Scientist: The surface this nanobody covers is a patch of helices and loops, mixing hydrophobic and charged side chains, on a CPCC family cysteine-rich protein from Serratia entomophila.

The target is: MKIEFTYSEVVDFLSSYNMFSLKPNERTRVLFENGVIDSDDVALAKKQEFNLEIKDAYIISPLIINKYLEHEVEVITGNSIEIIDHKDEDIHGLACNACNYVVFESKEDAFFEVCPVCGWQNDGSDPNDHSSANKTVMHEYIKSMEFKKLISEGEGMYKRVNVPLIP

The starting nanobody, our first template, is: QVQLVESGGGLVQAGGSLRLSCAASGIPIRVYDMAWYRQDPGKQRALVARITTDGDTLYDDSVKGRFTISRDNAKNTVHLQMNSLKPEDTAVYYCNAVWPLFNLEYWGQGTQVTVSS

This is the structural model for those sequences.
Amino acid sequence: MKIEFTYSEVVDFLSSYNMFSLKPNERTRVLFENGVIDSDDVALAKKQEFNLEIKDAYIISPLIINKYLEHEVEVITGNSIEIIDHKDEDIHGLACNACNYVVFESKEDAFFEVCPVCGWQNDGSDPNDHSSANKTVMHEYIKSMEFKKLISEGEGMYKRVNVPLIP
Amino acid sequence: QVQLVESGGGLVQAGGSLRLSCAASGIPIRVYDMAWYRQDPGKQRALVARITTDGDTLYDDSVKGRFTISRDNAKNTVHLQMNSLKPEDTAVYYCNAVWPLFNLEYWGQGTQVTVSS
């Protein structure tokens, strides 16, 4: 039996867990680098008024699937949960041309961006053409041990579409 | 401040063993995928062994059967047991921690392993 939560409750929990886990010096560095505070001063950065800024500095992609988020909660709490909204069919975005995982929210987000799963920079190259940005041909890249390693590390984080039929 | 501190390196004869330890402070490794990397002079760091939050392991082919990665989340430590060491295993070894959900990554400062023939 799994306790039910909303997507927003789970995202808030995970973001809060990360916020609570930051050491004072890390918290100070994030606030300073984001321009929220003007000095690298732990005594300033410790104040509660900056908690929301810290939470907002670490964005969880809306394209990450519920199974992955549910697993993250279980790792932290030891409890099995179910997210009752944000189902896979509700997730809409653009797939990486190399690995077919849906990792980009829009065409603008995809433009020349590096896929967080497989590392291919989505430059619009034809799969058989040499890509200057990637310094290789896509079809050769997807056969590489590097690609296979990255896919195994990122498997289960995003949904995958247009999966080739395998005879 | 997040710190990953490696220990257990040193000089050892070929065929010997070493146990590397990585002590983490400032993060709960329970939520991190942990790894050991090696670096040869003038080269990029290369993965040696990785252990996920679930305890699943991945090894570079050159070390399979000789090296074992393990984690102790209660002690916040990761280990690399290195058996049947070869001169080719000589390198600086680095501890690495990754939490993909938030795109967080940390590195240790490294420990030298030297295997003499």
């Amino acid at each position: 039996m799994k306790i039910e939560f909303t997507y927003s409750e789970v995202v808030d929990f995970l973001s809060s867990y990360n916020m609570f886990s930051l050491k004072p010096n890390e918290r100070t560095r994030v606030l300073f680098e984001n321009g929220v505070i003007d000095s690298d001063d732990v005594a300033l950065a410790k104040k509660q008024e900056f908690n929301l800024e810290i939470k907002d500095a670490y964005i969880i992609s809306p394209l990450i699937i519920n199974k992955y988020l549910e697993h993250e909660v279980e790792v932290i709490t030891g409890n099995s949960i179910e997210i009752i909204d944000h189902k896979d069919e509700d997730i809409h975005g653009l797939a990486c041309n190399a690995c077919n995982y849906v990792v980009f929210e829009s065409k603008e987000d995809a433009f020349f961006e590096v896929c967080p799963v497989c590392g291919w920079q989505n430059d619009g190259s034809d799969p058989n053409d040499h890509s200057s940005a990637n310094k290789t041909v896509m079809h050769e890249y997807i056969k590489s041990m590097e690609f296979k390693k990255l896919i195994s590390e990122g498997e289960g984080m995003y949904k995958r579409v247009n999966v080739p039929l395998i005879p | 401040q997040v710190q990953l501190v490696e220990s257990g390196g040193g000089l050892v004869q070929a065929g010997g063993s070493l146990r590397l330890s990585c002590a983490a402070s400032g993060i709960p490794i329970r939520v991190y995928d942990m790894a050991w990397y090696r670096q040869d002079p003038g080269k990029q760091r290369a993965l040696v062994a990785r252990i996920t939050t679930d305890g699943d392991t991945l090894y570079d082919d050159s070390v399979k059967g000789r090296f074992t990665i393990s984690r102790d989340n209660a002690k916040n430590t990761v280990h690399l047991q290195m058996n049947s060491l070869k001169p080719e295993d000589t390198a600086v070894y680095y501890c690495n921690a990754v939490w993909p959900l938030f795109n967080l990554e940390y590195w240790g400062q490294g420990t030298q392993v030297t295997v003499s023939s």

Colleague: Every structure and binding outcome here comes from computation rather than measurement. Numbering is sequential along each chain.

Scientist: The binder's R30, in CDR1, hydrogen-bonds to target Y17. Its W99, in CDR3, rests against target Y17 and N18 and hydrogen-bonds to E72. Is R30→E with W99→R predicted to outperform the template?

Colleague: No, it falls far short, with no reliable placement on the target. Losing the aromatic ring or reversing the charge at 30 could each be responsible.

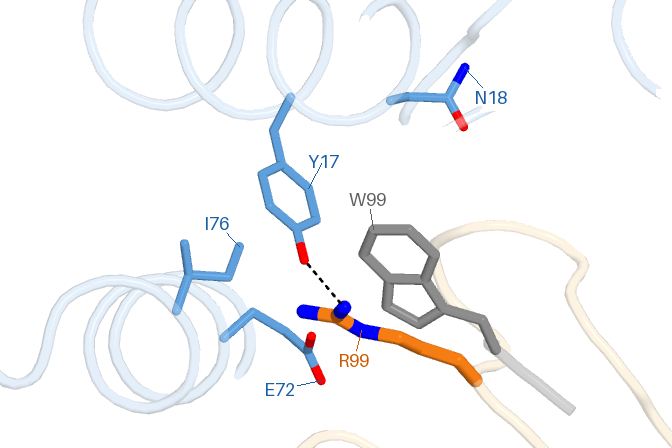
W99→R beside target Y17, N18, E72 and I76, with the old side chain gray, the new orange and target residues blue. In every panel, a dashed line is a polar contact in that particular model; the text goes by what most predictions agree on, which may be fewer bonds.

Scientist: Binder V31 touches target Y17 and I76, while F102 nestles among target L14, S15, N18, Y58 and I60. Are R30→M, V31→I and F102→N together deleterious?

Colleague: Yes, severely, and no convincing complex is predicted. Small, polar asparagine probably cannot replace the ring, though its effect isn't isolated.

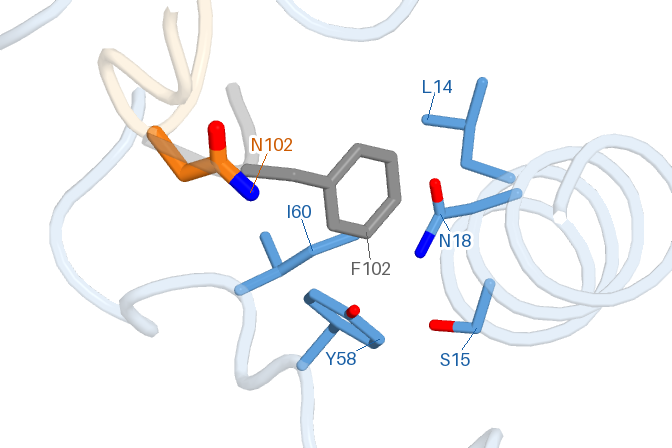
F102→N overlaid on the template's pose, near target L14, Y58 and I60.

Scientist: Binder L101 contacts target L14, I60, Y68 and E72. True or false: L101→V with F102→V would beat the template.

Colleague: False; it is predicted to do far worse, with no dependable pose. Both valines are hydrophobic, but presumably too short to fill this site.

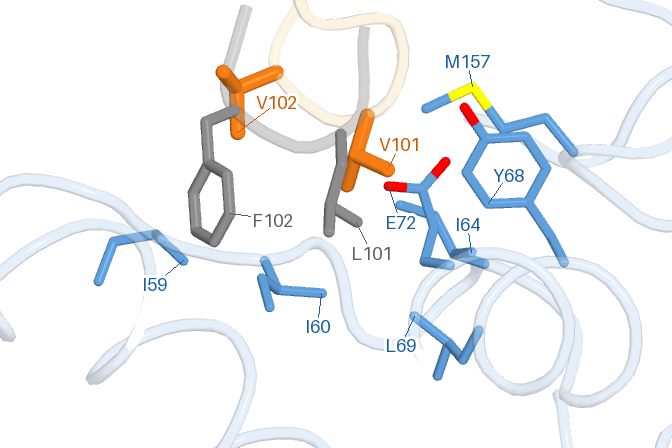
L101→V and F102→V overlaid on the template's pose, near target I60, Y68 and E72.

Scientist: Binder P100 lies against target M157. Does combining R30→F, P100→V and F102→H improve predicted binding?

Colleague: No, it worsens greatly, and the placement is uncertain. Histidine keeps a ring at 102 but may be too small and polar; the other mutations could also hurt.

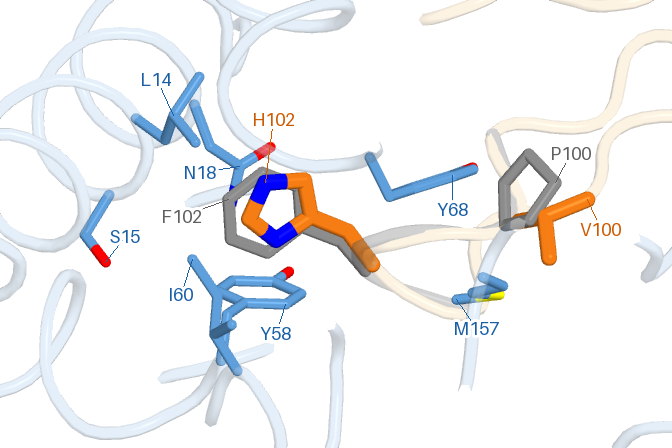
F102→H and P100→V overlaid on the template's pose, near target Y58, I60 and M157.

Scientist: Returning to the binder residues facing target Y17, Y68 and Y58, is R30→K with L101→Y and F102→Y harmful?

Colleague: Yes, predicted binding is far poorer, without a trustworthy pose. The two tyrosines may crowd the site or bury their hydroxyls unfavorably.

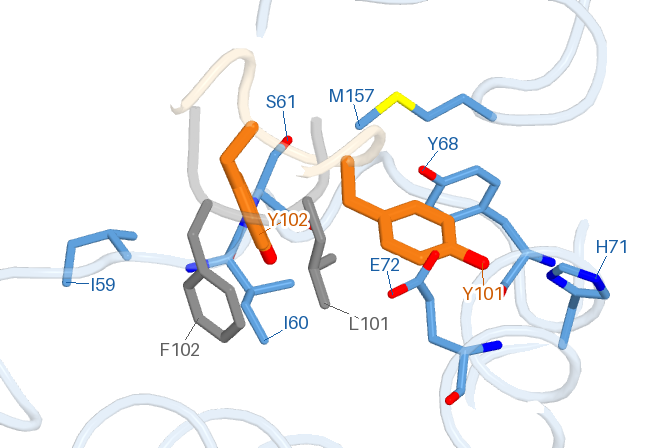
F102→Y and L101→Y overlaid on the template's pose, near target I60, Y68 and E72.

Scientist: In CDR2, D54 touches and hydrogen-bonds to target H71. True or false: D54→Y would outperform the template.

Colleague: True, by a wide predicted margin, so it becomes the template. Y54 leans on H71 without the hydrogen bond, and binder R30 gains one to target V75's backbone. A broad aromatic face plausibly suits the histidine better.

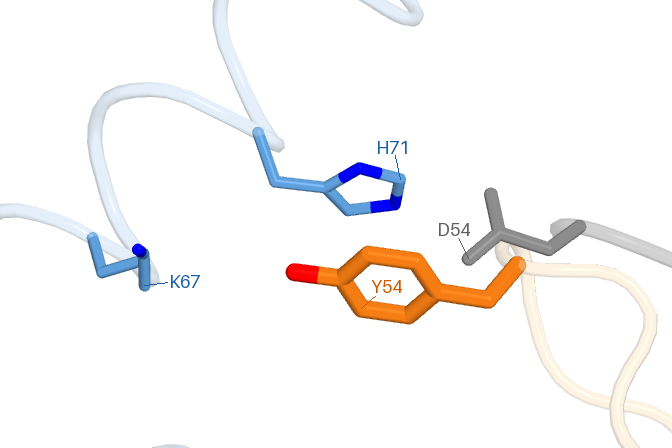
D54→Y beside target K67 and H71.

Scientist: Binder T53 now hydrogen-bonds to target H71, and L58 touches target E153. Is a candidate with T53→L, Y54→H and L58→K better?

Colleague: No, it is predicted to be far worse and cannot be placed reliably. Removing threonine's hydroxyl, shrinking the ring and charging a hydrophobic position might all contribute.

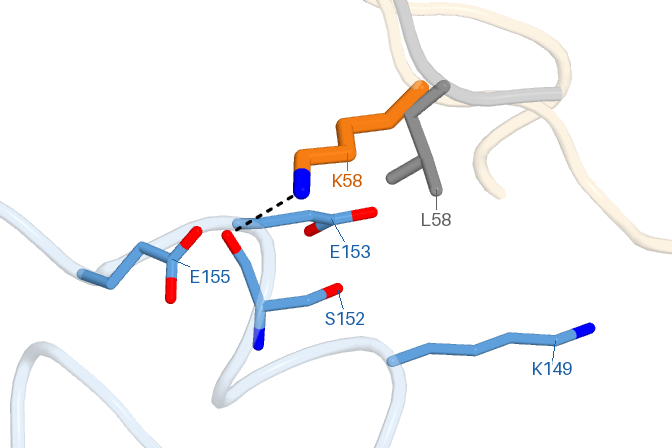
L58→K beside target K149, S152, E153 and E155.

Scientist: Binder R50 forms a salt bridge with target E153, while P100 only grazes target Y68 and M157. Is R50→H with P100→K deleterious?

Colleague: No, it improves predicted binding and becomes the template. K100 takes over the salt bridge, hydrogen-bonds to the backbone of target P116 and V117, and contacts G154 and M157. H50 sits against target K149 and E153. The positive charge seems better placed at 100, though neither mutation appears alone.

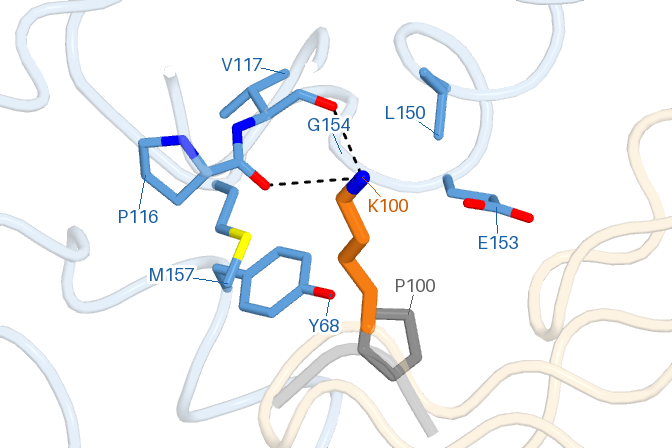
P100→K among target P116, V117, E153, G154 and M157.

Scientist: Binder R30 hydrogen-bonds to target Y17 and V75, and V31 touches target V75 and I76. True or false: R30→K with V31→P would win.

Colleague: False; predicted binding declines. K30 keeps the bond to V75 but loses Y17, and P31 only brushes V75, suggesting a looser fit.

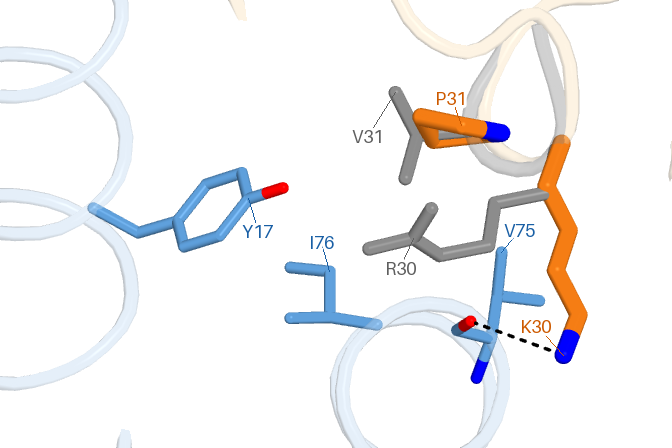
R30→K and V31→P beside target Y17, V75 and I76.

Scientist: Does V31→P alone, replacing that same valine, outperform the template?

Colleague: No, it is also predicted to underperform. Proline loses most of valine's contact, and R30 loses its bond to Y17, although W99 gains target I76. Proline may distort the loop.

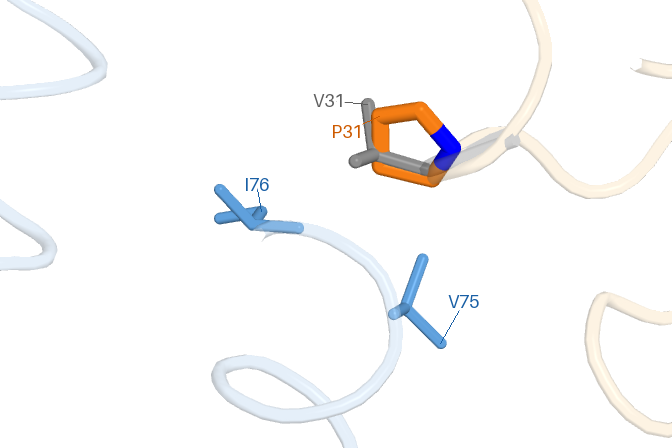
V31→P beside target V75 and I76.

Scientist: Binder D33 sits against target E153, acid beside acid. Is D33→S with R30→K detrimental?

Colleague: No, it is neutral in the prediction, so the template stays. S33 hardly meets E153, K30 hydrogen-bonds to target I76's backbone, and binder N96 bonds to target K149. Losing R30's bonds and V31's contact with V75 may offset the reduced repulsion.

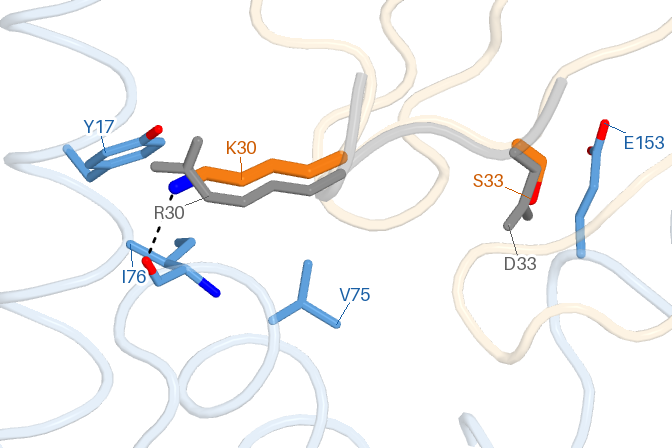
R30→K and D33→S beside target Y17, V75, I76 and E153.

Scientist: Binder G26 and P28 skim target K23 and Y17 respectively, and F102 occupies its site by target L14. True or false: G26→Q, P28→I and F102→Y together would do better.

Colleague: False; modelled binding is worse. Q26 engages target K23 and N25, I28 meets S21, and Y102 hydrogen-bonds to the backbone of L14 and S15. But binder R30 loses its bonds to Y17 and V75, so the additions may come at the expense of the existing fit.

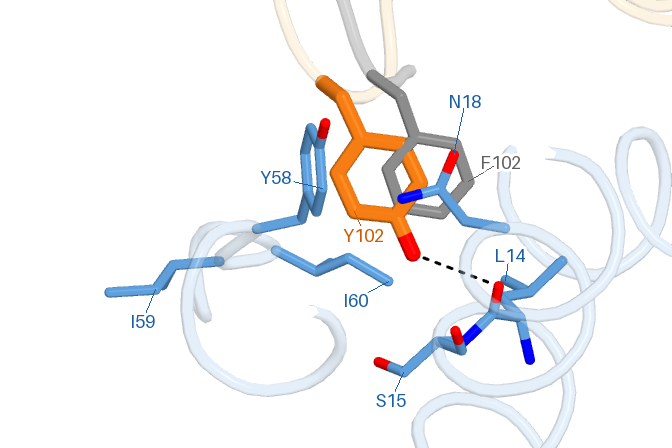
F102→Y among target L14, S15, N18, Y58 and I60.

Scientist: Binder G26 is near target K23, H50 against K149 and E153, and Y54 against H71. Does G26→D with H50→Q and Y54→N come out ahead?

Colleague: No, predicted performance is on par, and the template stands. D26 contacts K23, and Q50 hydrogen-bonds to target S152, E153 and K149's backbone. These gains perhaps compensate for N54 scarcely reaching H71.

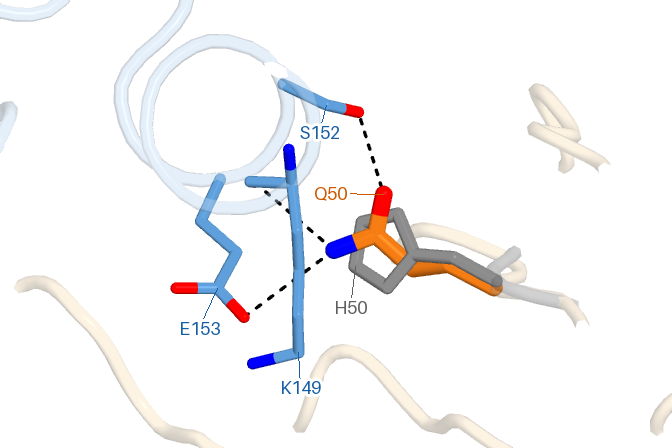
H50→Q beside target K149, S152 and E153.

Scientist: Binder T52 rests against target S152. Is T52→N deleterious?

Colleague: No, it is predicted to be neutral and isn't kept. N52 hydrogen-bonds to S152's side chain and backbone, while binder Q1 loses its bond to target N25. The new bonds may merely replace bonds to water.

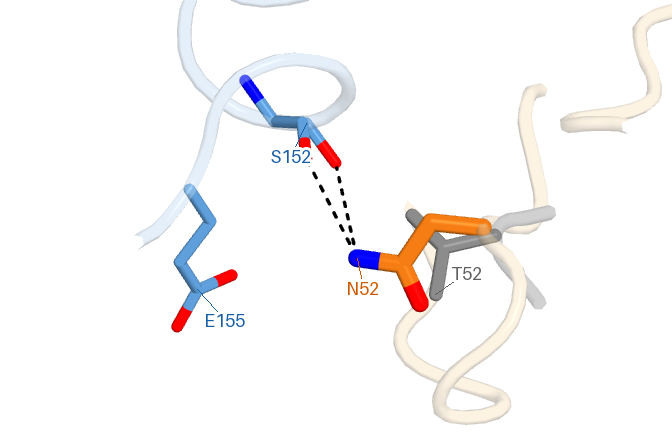
T52→N beside target S152 and E155.

Scientist: Binder R30, D33 and T52 still face target Y17, E153 and S152 respectively. True or false: R30→K, D33→S and T52→N together would outperform the template.

Colleague: True, predicted binding improves, and all three are kept. The acid pairing disappears and K30 bonds to I76's backbone, as before. Now N52 also bonds to target E155, which Y54 touches too. That extra reach may explain why two neutral changes help in combination.

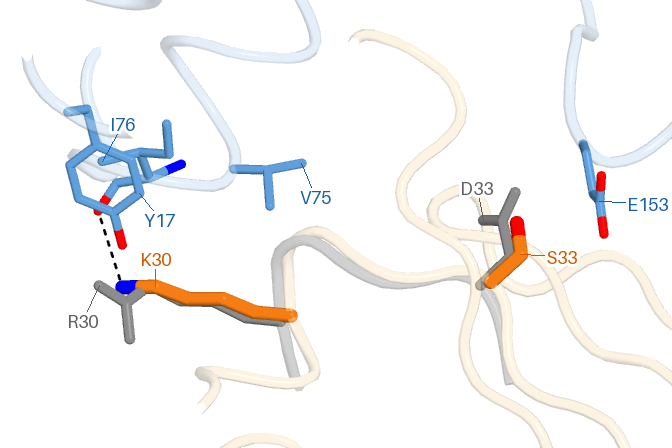
R30→K and D33→S near target Y17, V75, I76 and E153.

Scientist: Binder V31 now touches only target I76. Is V31→W harmful?

Colleague: Yes, computed binding is worse. W31 spans target Y17, V75 and I76, but binder K30 loses I76, and N96 its bond to K149. The bulky ring probably displaces its neighbors.

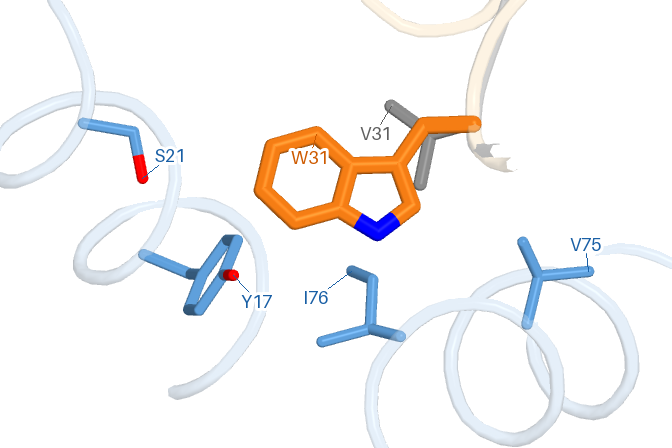
V31→W beside target Y17, S21, V75 and I76.

Scientist: Which candidate is best overall?

Colleague: The one carrying R30→K, D33→S, R50→H, T52→N, D54→Y and P100→K, predicted to bind far better than the start. Its sequence is: QVQLVESGGGLVQAGGSLRLSCAASGIPIKVYSMAWYRQDPGKQRALVAHINTYGDTLYDDSVKGRFTISRDNAKNTVHLQMNSLKPEDTAVYYCNAVWKLFNLEYWGQGTQVTVSS

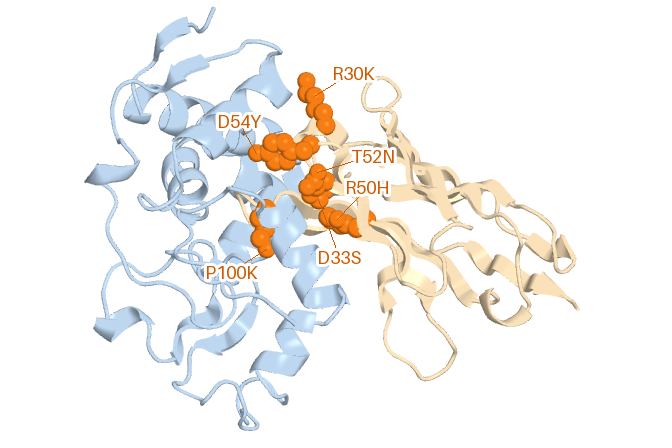
The final complex, with the target pale blue, the binder pale orange and mutated side chains as orange spheres.

Scientist: What does this target want from a binder?

Colleague: The predictions favor a hydrophobic CDR3 core, with W99 against target Y17, and L101 and F102 around target L14 and I60. They favor tyrosine at 54 against target H71, and lysine at 100, alongside histidine at 50, to pair with target E153. Lysine at 30, uncharged serine at 33 and hydrogen-bonding asparagine at 52 help as a set.

At 31, valine is preferred to proline or tryptophan. Be wary of replacing W99, L101 or F102: every candidate that does so is predicted to bind worse, though each carries several mutations. Above all, the predictions discourage new contacts that disturb this existing fit.